# Designing a nanobody against the ribonuclease P protein component

The nanobody covers a strand, the loop after it and a neighbouring helix on the ribonuclease P protein component from Alphaproteobacteria. This surface mixes hydrophobic side chains with lysines, and a separate loop adds an arginine.

Target sequence: MKIIISLKKQHEFLRVKQQGKKLVTKSFIIQACPPLTEDVAVPRFGFIVTKKNGNAVCRNRIKRRFRALIQGYIKKDPHLPPLDYVIISRAGCIEEPFQDLAKMLEWAFKEYKTLFEKKLLKDDKDR

Starting nanobody: EVQLVESGGGVVQPGGSLRLSCVASRIFIPFIDMAWYRQTPGNQRDWLATIEGDGSTKYADSVKGRFTVSRDNAKNTVYLQMNSLRPEDTALYYCRDDDLDYWGQGTLVTVSS

Predicted starting complex, target first:
Amino acid sequence: MKIIISLKKQHEFLRVKQQGKKLVTKSFIIQACPPLTEDVAVPRFGFIVTKKNGNAVCRNRIKRRFRALIQGYIKKDPHLPPLDYVIISRAGCIEEPFQDLAKMLEWAFKEYKTLFEKKLLKDDKDR
Amino acid sequence: EVQLVESGGGVVQPGGSLRLSCVASRIFIPFIDMAWYRQTPGNQRDWLATIEGDGSTKYADSVKGRFTVSRDNAKNTVYLQMNSLRPEDTALYYCRDDDLDYWGQGTLVTVSS
């Protein structure tokens, strides 16, 4: 089972939020862009879970649920593009059924596969 | 780009019908409450109908019984079926994501003799 690689530094989160292609679901927003170094061959993940989602216990539970969903997806489909991803939880995320979050994330990862294969992740729209 | 795109507007005679479509781009609309609004020049946008993520629907009194909102989650699309159209239904019709306040550009419906 592959260990999920995390974004660590604030500037990495900010870059993805600024430059990443945004996808929107009921329970989370996800943004992704290619990493700064072209030598990185693995997907990396950051999580933004705000105080609107509850106390520290709730926020840590949300992060744990997303990590489980990502591991489950990669186990089923190991061709996830090697991008920097940031997942931003929305209000009500803690209460969303796990299987519904899985559907939302599956859709999002399929969208990023399409964008990656077509080399559309750094295009100049709306600059 | 994150966007909603409406289509299906046109010119129709009173008593006629039109079906509007709203296709979402980069928004996964299953589970999201989606709504239709309309606007005439110089006026605020009027709410017409909402379809909730669970399929429940609500309508403004002015369109109840004549308009039907529906969704096709496989196509990431919301519809507005408009029957028994009247000249006062002439407007720009907008689709909206109630959660994130995204709006489409609108599709024009003209009801005239």

At the start, the binder's CDR1 loop forms backbone hydrogen bonds with target Val24 and reaches the helix, while CDR3 lies by target Arg90. Numbering is sequential along each chain, and residues belong to the binder unless marked as the target's. Every structure and outcome here is a computed estimate, with nothing measured. Each variant is made from and compared with the reference, the best design so far.

1. Q: Leu100 in CDR3 rests against target Val24 and Arg90. Is predicted binding gained or reduced by changing Leu100 to Asn?
A: Gained, and this becomes the reference. Asn100 still touches target Val24 and adds a hydrogen bond to target Arg90, which may explain the gain.

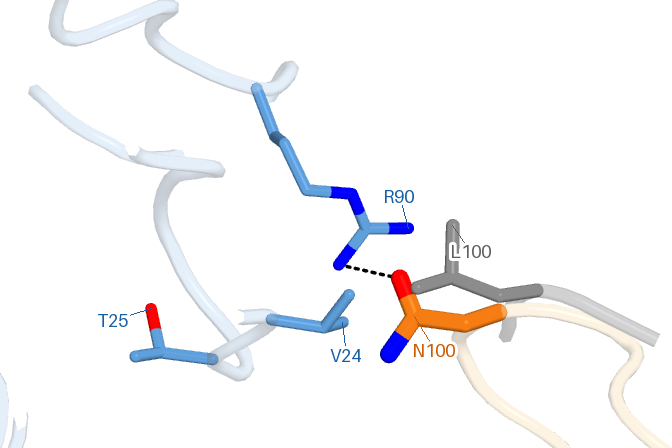
Leu100 to Asn, with the old side chain gray, the new one orange, and target Val24, Thr25 and Arg90 blue. These views use one predicted model apiece and draw its polar contacts as dashes; the description keeps to bonds found in a majority of the models.

2. Q: Ile32 in CDR1 touches target Lys26, and Asp99 in CDR3 makes a backbone hydrogen bond to target Arg90. What do Ile32 to Leu and Asp99 to Thr do to predicted affinity?
A: They raise it, and both are carried forward. Those contacts persist, and Thr99 also meets target Lys26. Closer packing around the lysine may help, though neither change is tested alone.

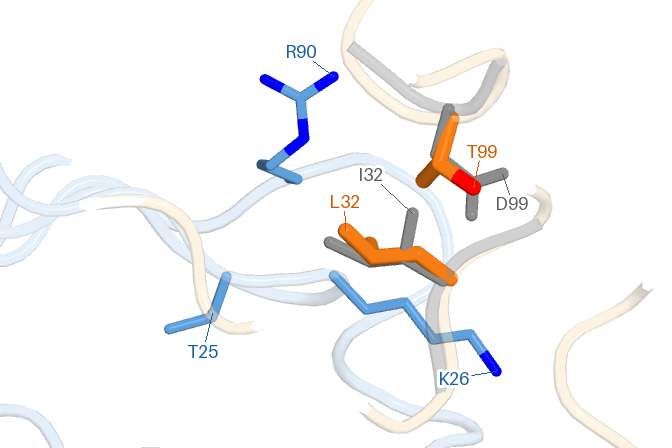
Ile32 to Leu and Asp99 to Thr, near target Thr25, Lys26 and Arg90.

3. Q: In CDR1, Arg26 touches target Leu23 near the like-charged target Lys21, while Phe31 contacts target Lys26, Asp100, Lys103 and Met104. How do Arg26 to Tyr and Phe31 to Glu affect the modelled bound state?
A: It is greatly destabilised. Tyr26 lies against target Lys21, Leu23 and Leu115, but Glu31 loses the ring's contacts and sits near target Glu96 and Asp100. Lost packing and charge repulsion probably outweigh any benefit.

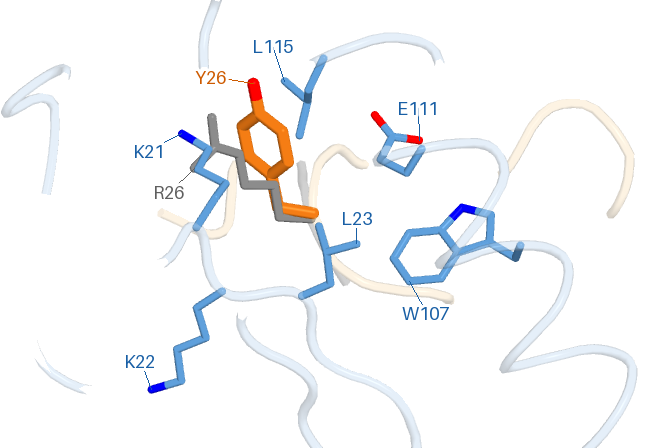
Arg26 to Tyr, near target Lys21, Leu23 and Leu115.

4. Q: Thr99 touches target Lys26, and both it and Asn100 hydrogen-bond to target Arg90. Which way should Thr99 to Ala and Asn100 to Asp shift affinity?
A: Downward, by prediction. Asp100 forms a salt bridge with target Arg90, but Ala99 makes no lasting contact. The charge pair apparently cannot replace what is lost.

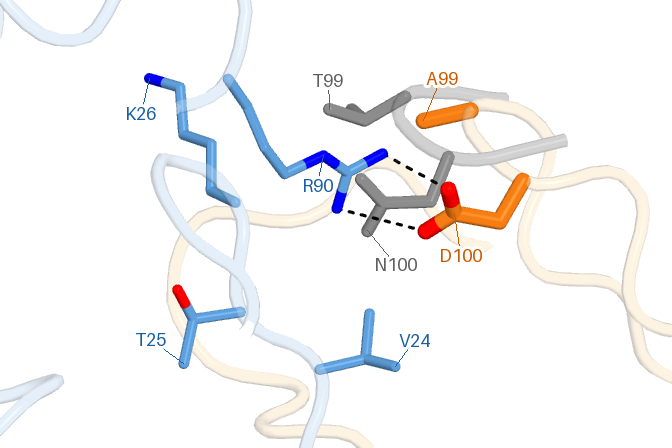
Thr99 to Ala and Asn100 to Asp, near target Val24, Lys26 and Arg90.

5. Q: Phe28 in CDR1 nestles against target Thr25, Lys103, Met104 and Trp107, and Leu32 touches target Lys26. After Phe28 to Gly and Leu32 to Pro, is the nanobody expected to bind more or less avidly?
A: Far less avidly, with no reliable placement on the target. Glycine removes the ring and proline restricts the backbone, so either could disrupt CDR1.

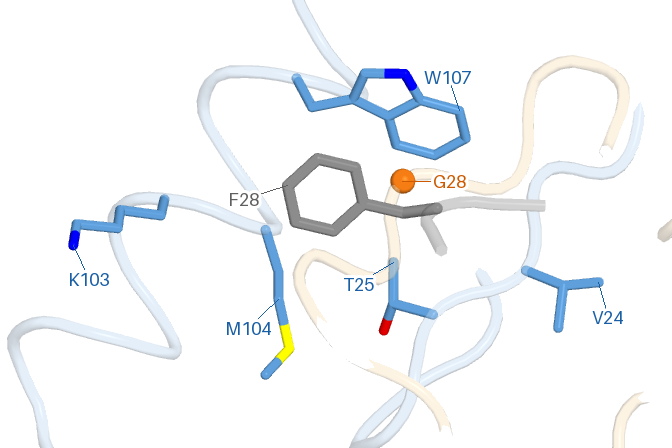
Phe28 to Gly, overlaid on the reference pose by target Met104 and Trp107.

6. Q: Phe28 lies against the target helix, and Thr99 contacts target Lys26 and Arg90. Is predicted binding gained or reduced with Phe28 to Gln and Thr99 to Trp?
A: Sharply reduced, and the binder's position becomes uncertain. Polar glutamine may suit the hydrophobic patch poorly, and tryptophan may crowd the target loop.

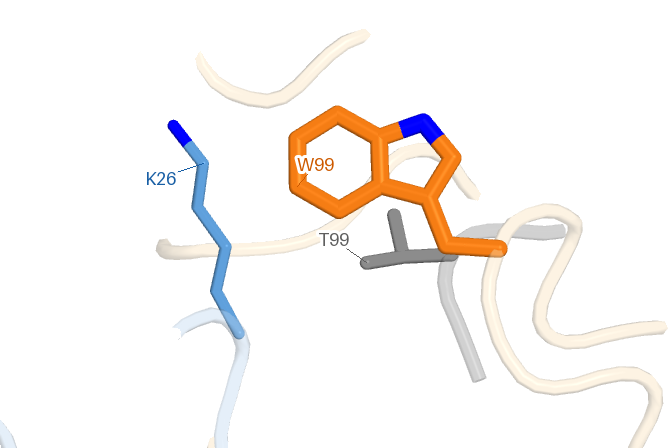
Thr99 to Trp, overlaid on the reference pose by target Lys26.

7. Q: Thr99 contacts target Lys26 and Arg90, while Tyr102 in CDR3 hydrogen-bonds to target Lys22 and touches target Val24. What do Thr99 to Leu and Tyr102 to Leu do to predicted affinity?
A: Nothing meaningful, so the reference stays. Leu99 keeps only target Lys26, and Leu102 has no steady partner. Ile27 in CDR1 gains contact with target Val24, but the contacts do not clearly explain why the losses cost so little.

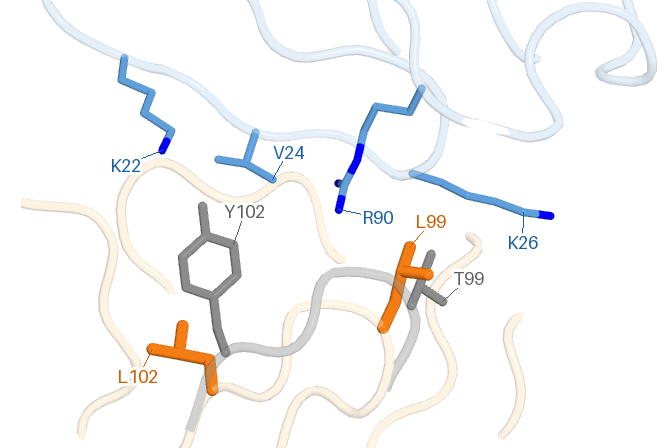
Thr99 to Leu and Tyr102 to Leu, near target Lys22, Val24 and Lys26.

8. Q: Asn100 and Tyr102 both touch target Val24, and hydrogen-bond to target Arg90 and Lys22 respectively. How would you characterise the impact of Asn100 to Tyr and Tyr102 to Val on the modelled bound state?
A: It is destabilised. Tyr100 spreads over target Val24, Ile29 and Arg90, while Val102 disengages. Losing the hydrogen bonds may contribute.

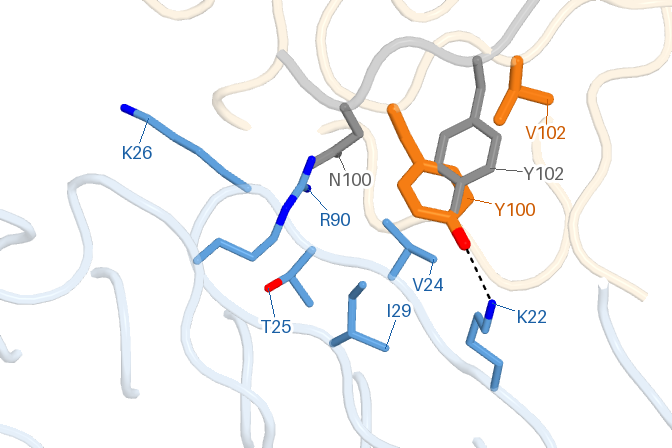
Asn100 to Tyr and Tyr102 to Val, near target Lys22, Val24, Ile29 and Arg90.

9. Q: Arg26 touches target Leu23, Phe28 meets the target helix, and both pair with the backbone of target Val24. Which way should Arg26 to His and Phe28 to Asp shift affinity?
A: Steeply downward in the prediction, which yields no trustworthy complex. A likely cause is placing a carboxylate against hydrophobic target Met104 and Trp107, although histidine may contribute.

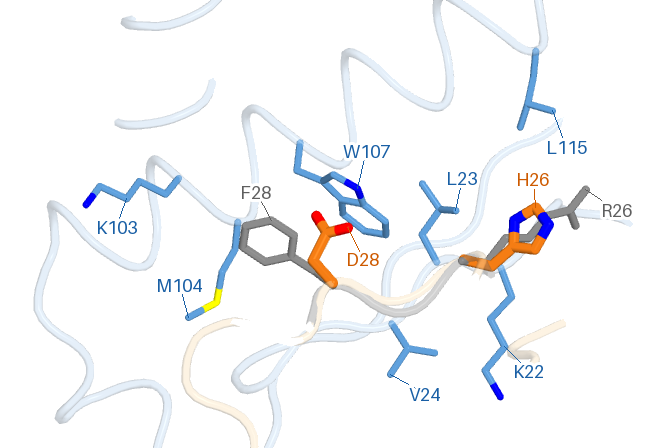
Arg26 to His and Phe28 to Asp, overlaid on the reference pose by target Leu23, Met104 and Trp107.

10. Q: Phe28 and Phe31 both press against target Lys103 and Met104. After Phe28 to Trp and Phe31 to Met, is binding expected to be more or less avid?
A: Much less avid, it seems. Trp28 retains the old contacts, but Met31 reaches only target Asp100, and Tyr102 loses its hydrogen bond. Thinner packing at position 31 is a plausible cause.

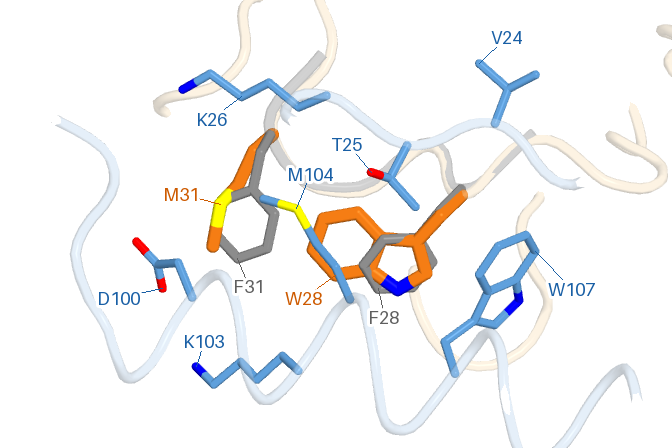
Phe28 to Trp and Phe31 to Met, near target Asp100, Met104 and Trp107.

11. Q: Tyr102 hydrogen-bonds to target Lys22 and leans on target Val24. Is predicted binding gained or reduced with Tyr102 to His?
A: Reduced. His102 holds no steady contact, and framework Val2, Thr99 and Asn100 each lose some packing. Tyrosine may support this edge of the interface, though variant 7 suggests its loss can be offset.

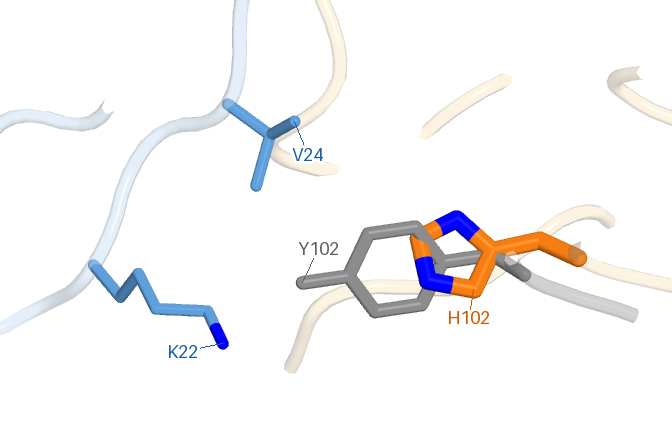
Tyr102 to His, near target Lys22 and Val24.

12. Q: Phe31 spans target Lys26 and the helix, while Tyr102 meets target Lys22 and Val24. What do Phe31 to Glu and Tyr102 to Ala do to predicted affinity?
A: They lower it greatly, leaving no dependable binding arrangement. Both rings are gone, and glutamate is probably repelled by target Asp100, as variant 3 suggests.

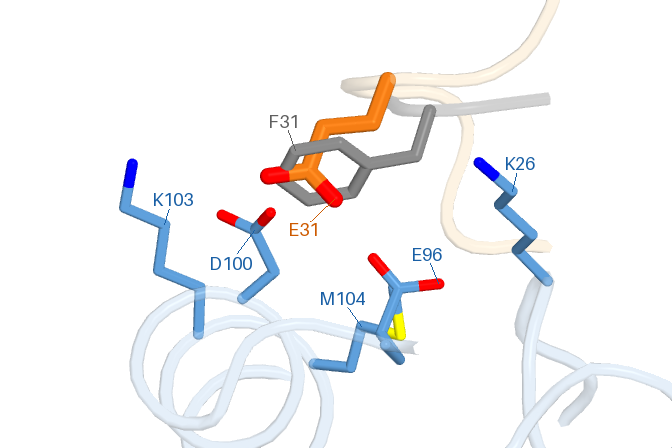
Phe31 to Glu, near target Lys26, Glu96 and Asp100.

13. Q: Leu32 and Thr99 both touch target Lys26. How do Leu32 to Thr and Thr99 to Trp affect the modelled bound state?
A: It is severely destabilised, and the binder cannot be placed with confidence. Variant 6 also carries Trp99, which suggests excess bulk there, but neither variant isolates it.

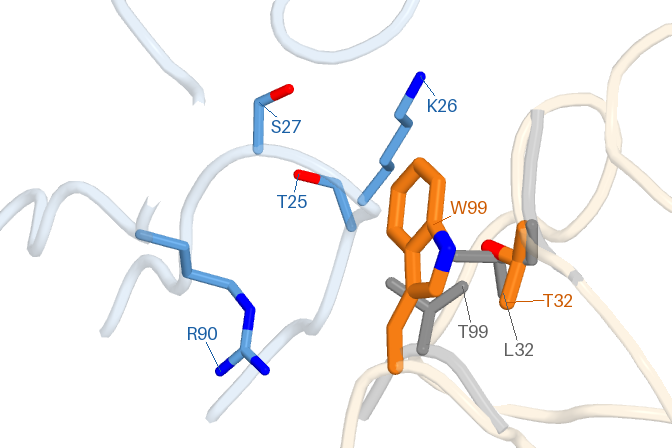
Leu32 to Thr and Thr99 to Trp, overlaid on the reference pose by target Lys26 and Arg90.

14. Q: Leu32 rests on target Lys26, and Tyr102 hydrogen-bonds to target Lys22. Which way should Leu32 to Arg and Tyr102 to Phe shift affinity?
A: Far downward, by prediction, with no clear docking position. Arginine may be repelled by target Lys26 and Arg90, and phenylalanine lacks tyrosine's hydrogen-bonding hydroxyl.

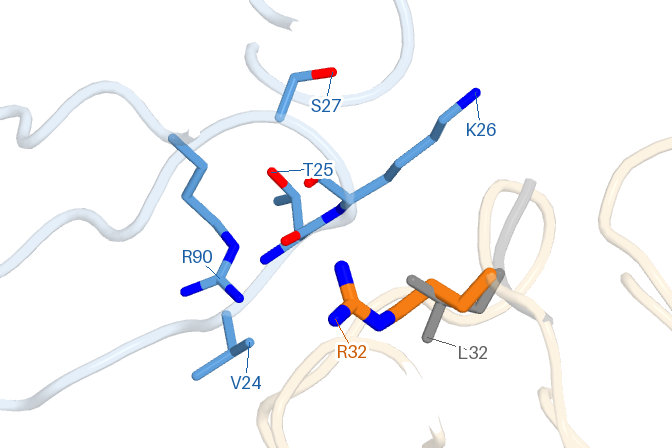
Leu32 to Arg, overlaid on the reference pose by target Lys26 and Arg90.

15. Q: Phe28 contacts target Thr25, Lys103, Met104 and Trp107, and Asn100 hydrogen-bonds to target Arg90. After Phe28 to Tyr and Asn100 to Leu, is binding expected to be more or less avid?
A: More avid, and this becomes the reference. Tyr28 keeps its backbone bond and contacts with target Met104 and Trp107, Leu100 touches target Arg90, and Ile27 regains target Val24. Several contacts vanish, including Tyr102's hydrogen bond, so the gain is not readily explained. Leucine trails asparagine in the first comparison, which hints at a benefit from Tyr28 without isolating it.

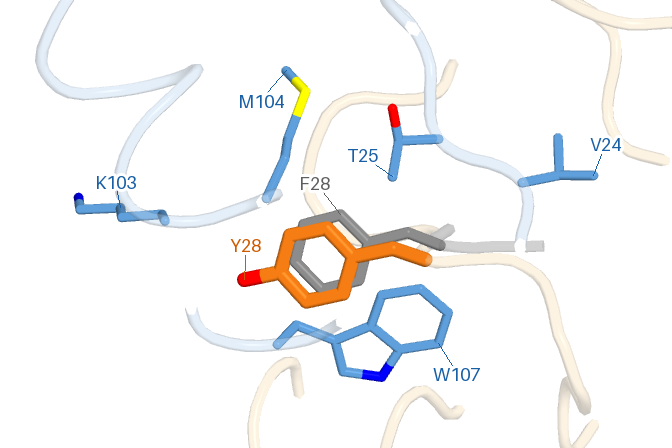
Phe28 to Tyr, near target Val24, Met104 and Trp107.

16. Q: Tyr28 covers target Met104 and Trp107, and Phe31 lies between target Lys26 and the helix. Is predicted binding gained or reduced with Tyr28 to Asn and Phe31 to Val?
A: Heavily reduced, and no credible complex emerges. The smaller side chains probably cannot cover the helix as the rings do.

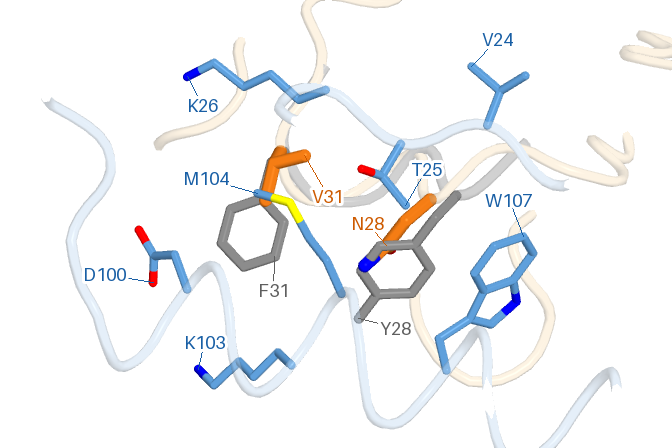
Tyr28 to Asn and Phe31 to Val, overlaid on the reference pose by target Lys26, Met104 and Trp107.

17. Q: Tyr28 sits on target Met104 and Trp107, and Leu100 on target Arg90. What do Tyr28 to Met and Leu100 to Val do to predicted affinity?
A: They lower it sharply, leaving the binder's placement in doubt. Both replacements are hydrophobic, so ring shape or side-chain reach may matter as well.

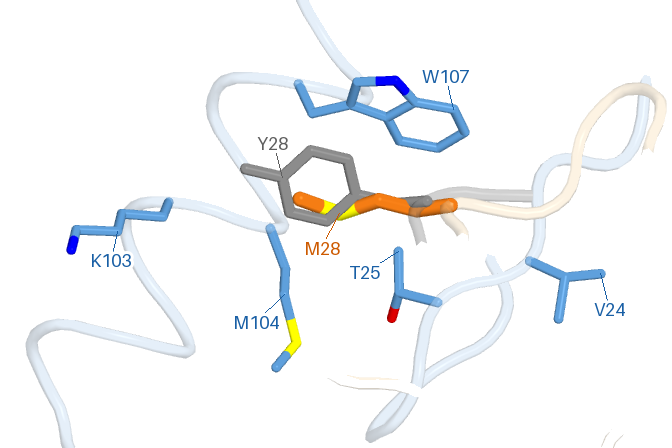
Tyr28 to Met, near target Met104 and Trp107.

18. Q: Glu52 and Gly53 in CDR2 have no consistent contact with the target. How would you characterise the impact of Glu52 to Thr and Gly53 to Ser on the modelled bound state?
A: It is stabilised, and both changes are kept. Neither new residue engages the target, so contacts do not explain this. An effect on loop shape or overall charge is possible.

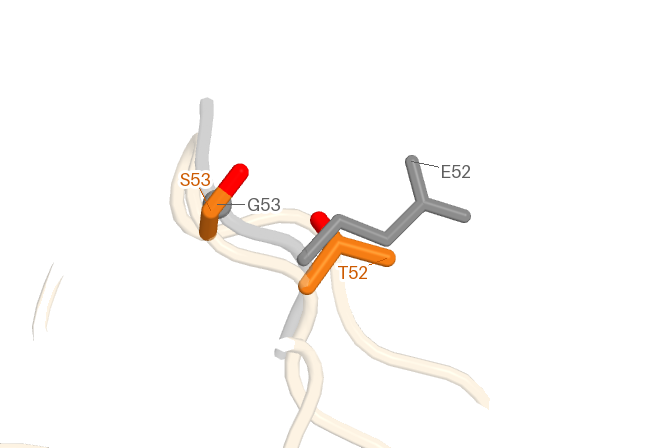
Glu52 to Thr and Gly53 to Ser, with no target residue close enough to draw.

19. Q: Ile27 touches target Val24, and Tyr28 touches target Met104 and Trp107. Which way should Ile27 to Met and Tyr28 to Leu shift affinity?
A: Strongly downward, by prediction. The old contacts survive and Leu28 adds target Thr25, so they offer no explanation. A flat ring may fit here better than a branched chain, though Met27 could also be responsible.

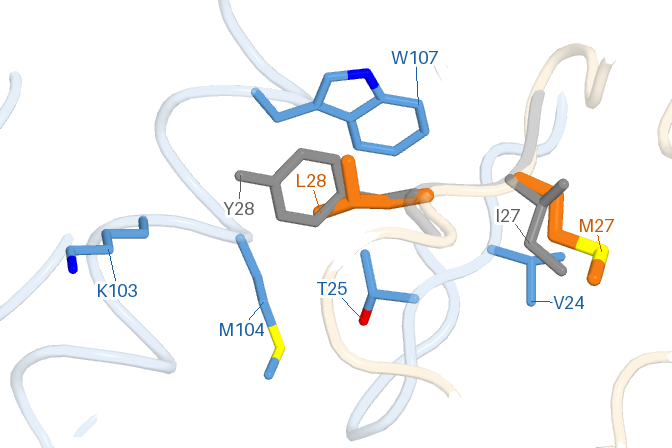
Ile27 to Met and Tyr28 to Leu, near target Val24, Met104 and Trp107.

The best design overall is variant 18, which has a confidently modelled interface and is predicted to bind far better than the start. It carries Phe28 to Tyr, Ile32 to Leu, Glu52 to Thr, Gly53 to Ser and Asp99 to Thr, with position 100 back at leucine.

Final nanobody: EVQLVESGGGVVQPGGSLRLSCVASRIYIPFLDMAWYRQTPGNQRDWLATITSDGSTKYADSVKGRFTVSRDNAKNTVYLQMNSLRPEDTALYYCRDDTLDYWGQGTLVTVSS

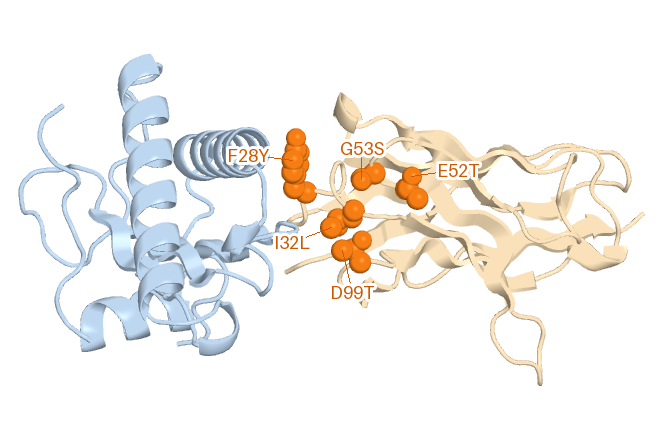
The final complex, with the target pale blue, the binder pale orange and side chains that differ from the start as orange spheres.

The predictions favor a binder whose CDR1 carries the interface, pairing backbones with target Val24 through positions 26 and 28. They favor tyrosine or phenylalanine at 28 against target Met104 and Trp107, phenylalanine at 31 between the target loop and helix, and leucine at 32 beside target Lys26. CDR3 allows more choice: threonine at 99, asparagine or leucine at 100, and tyrosine at 102, although leucines at 99 and 102 together are tolerated. Thr52 with Ser53 helps without steady contact.

The predictions argue against losing the ring at 28 or 31, especially for an acidic residue, and against tryptophan at 99, histidine at 102, and proline, threonine or arginine at 32. Apart from His102, these warnings come from paired changes, so each residue's share remains an inference.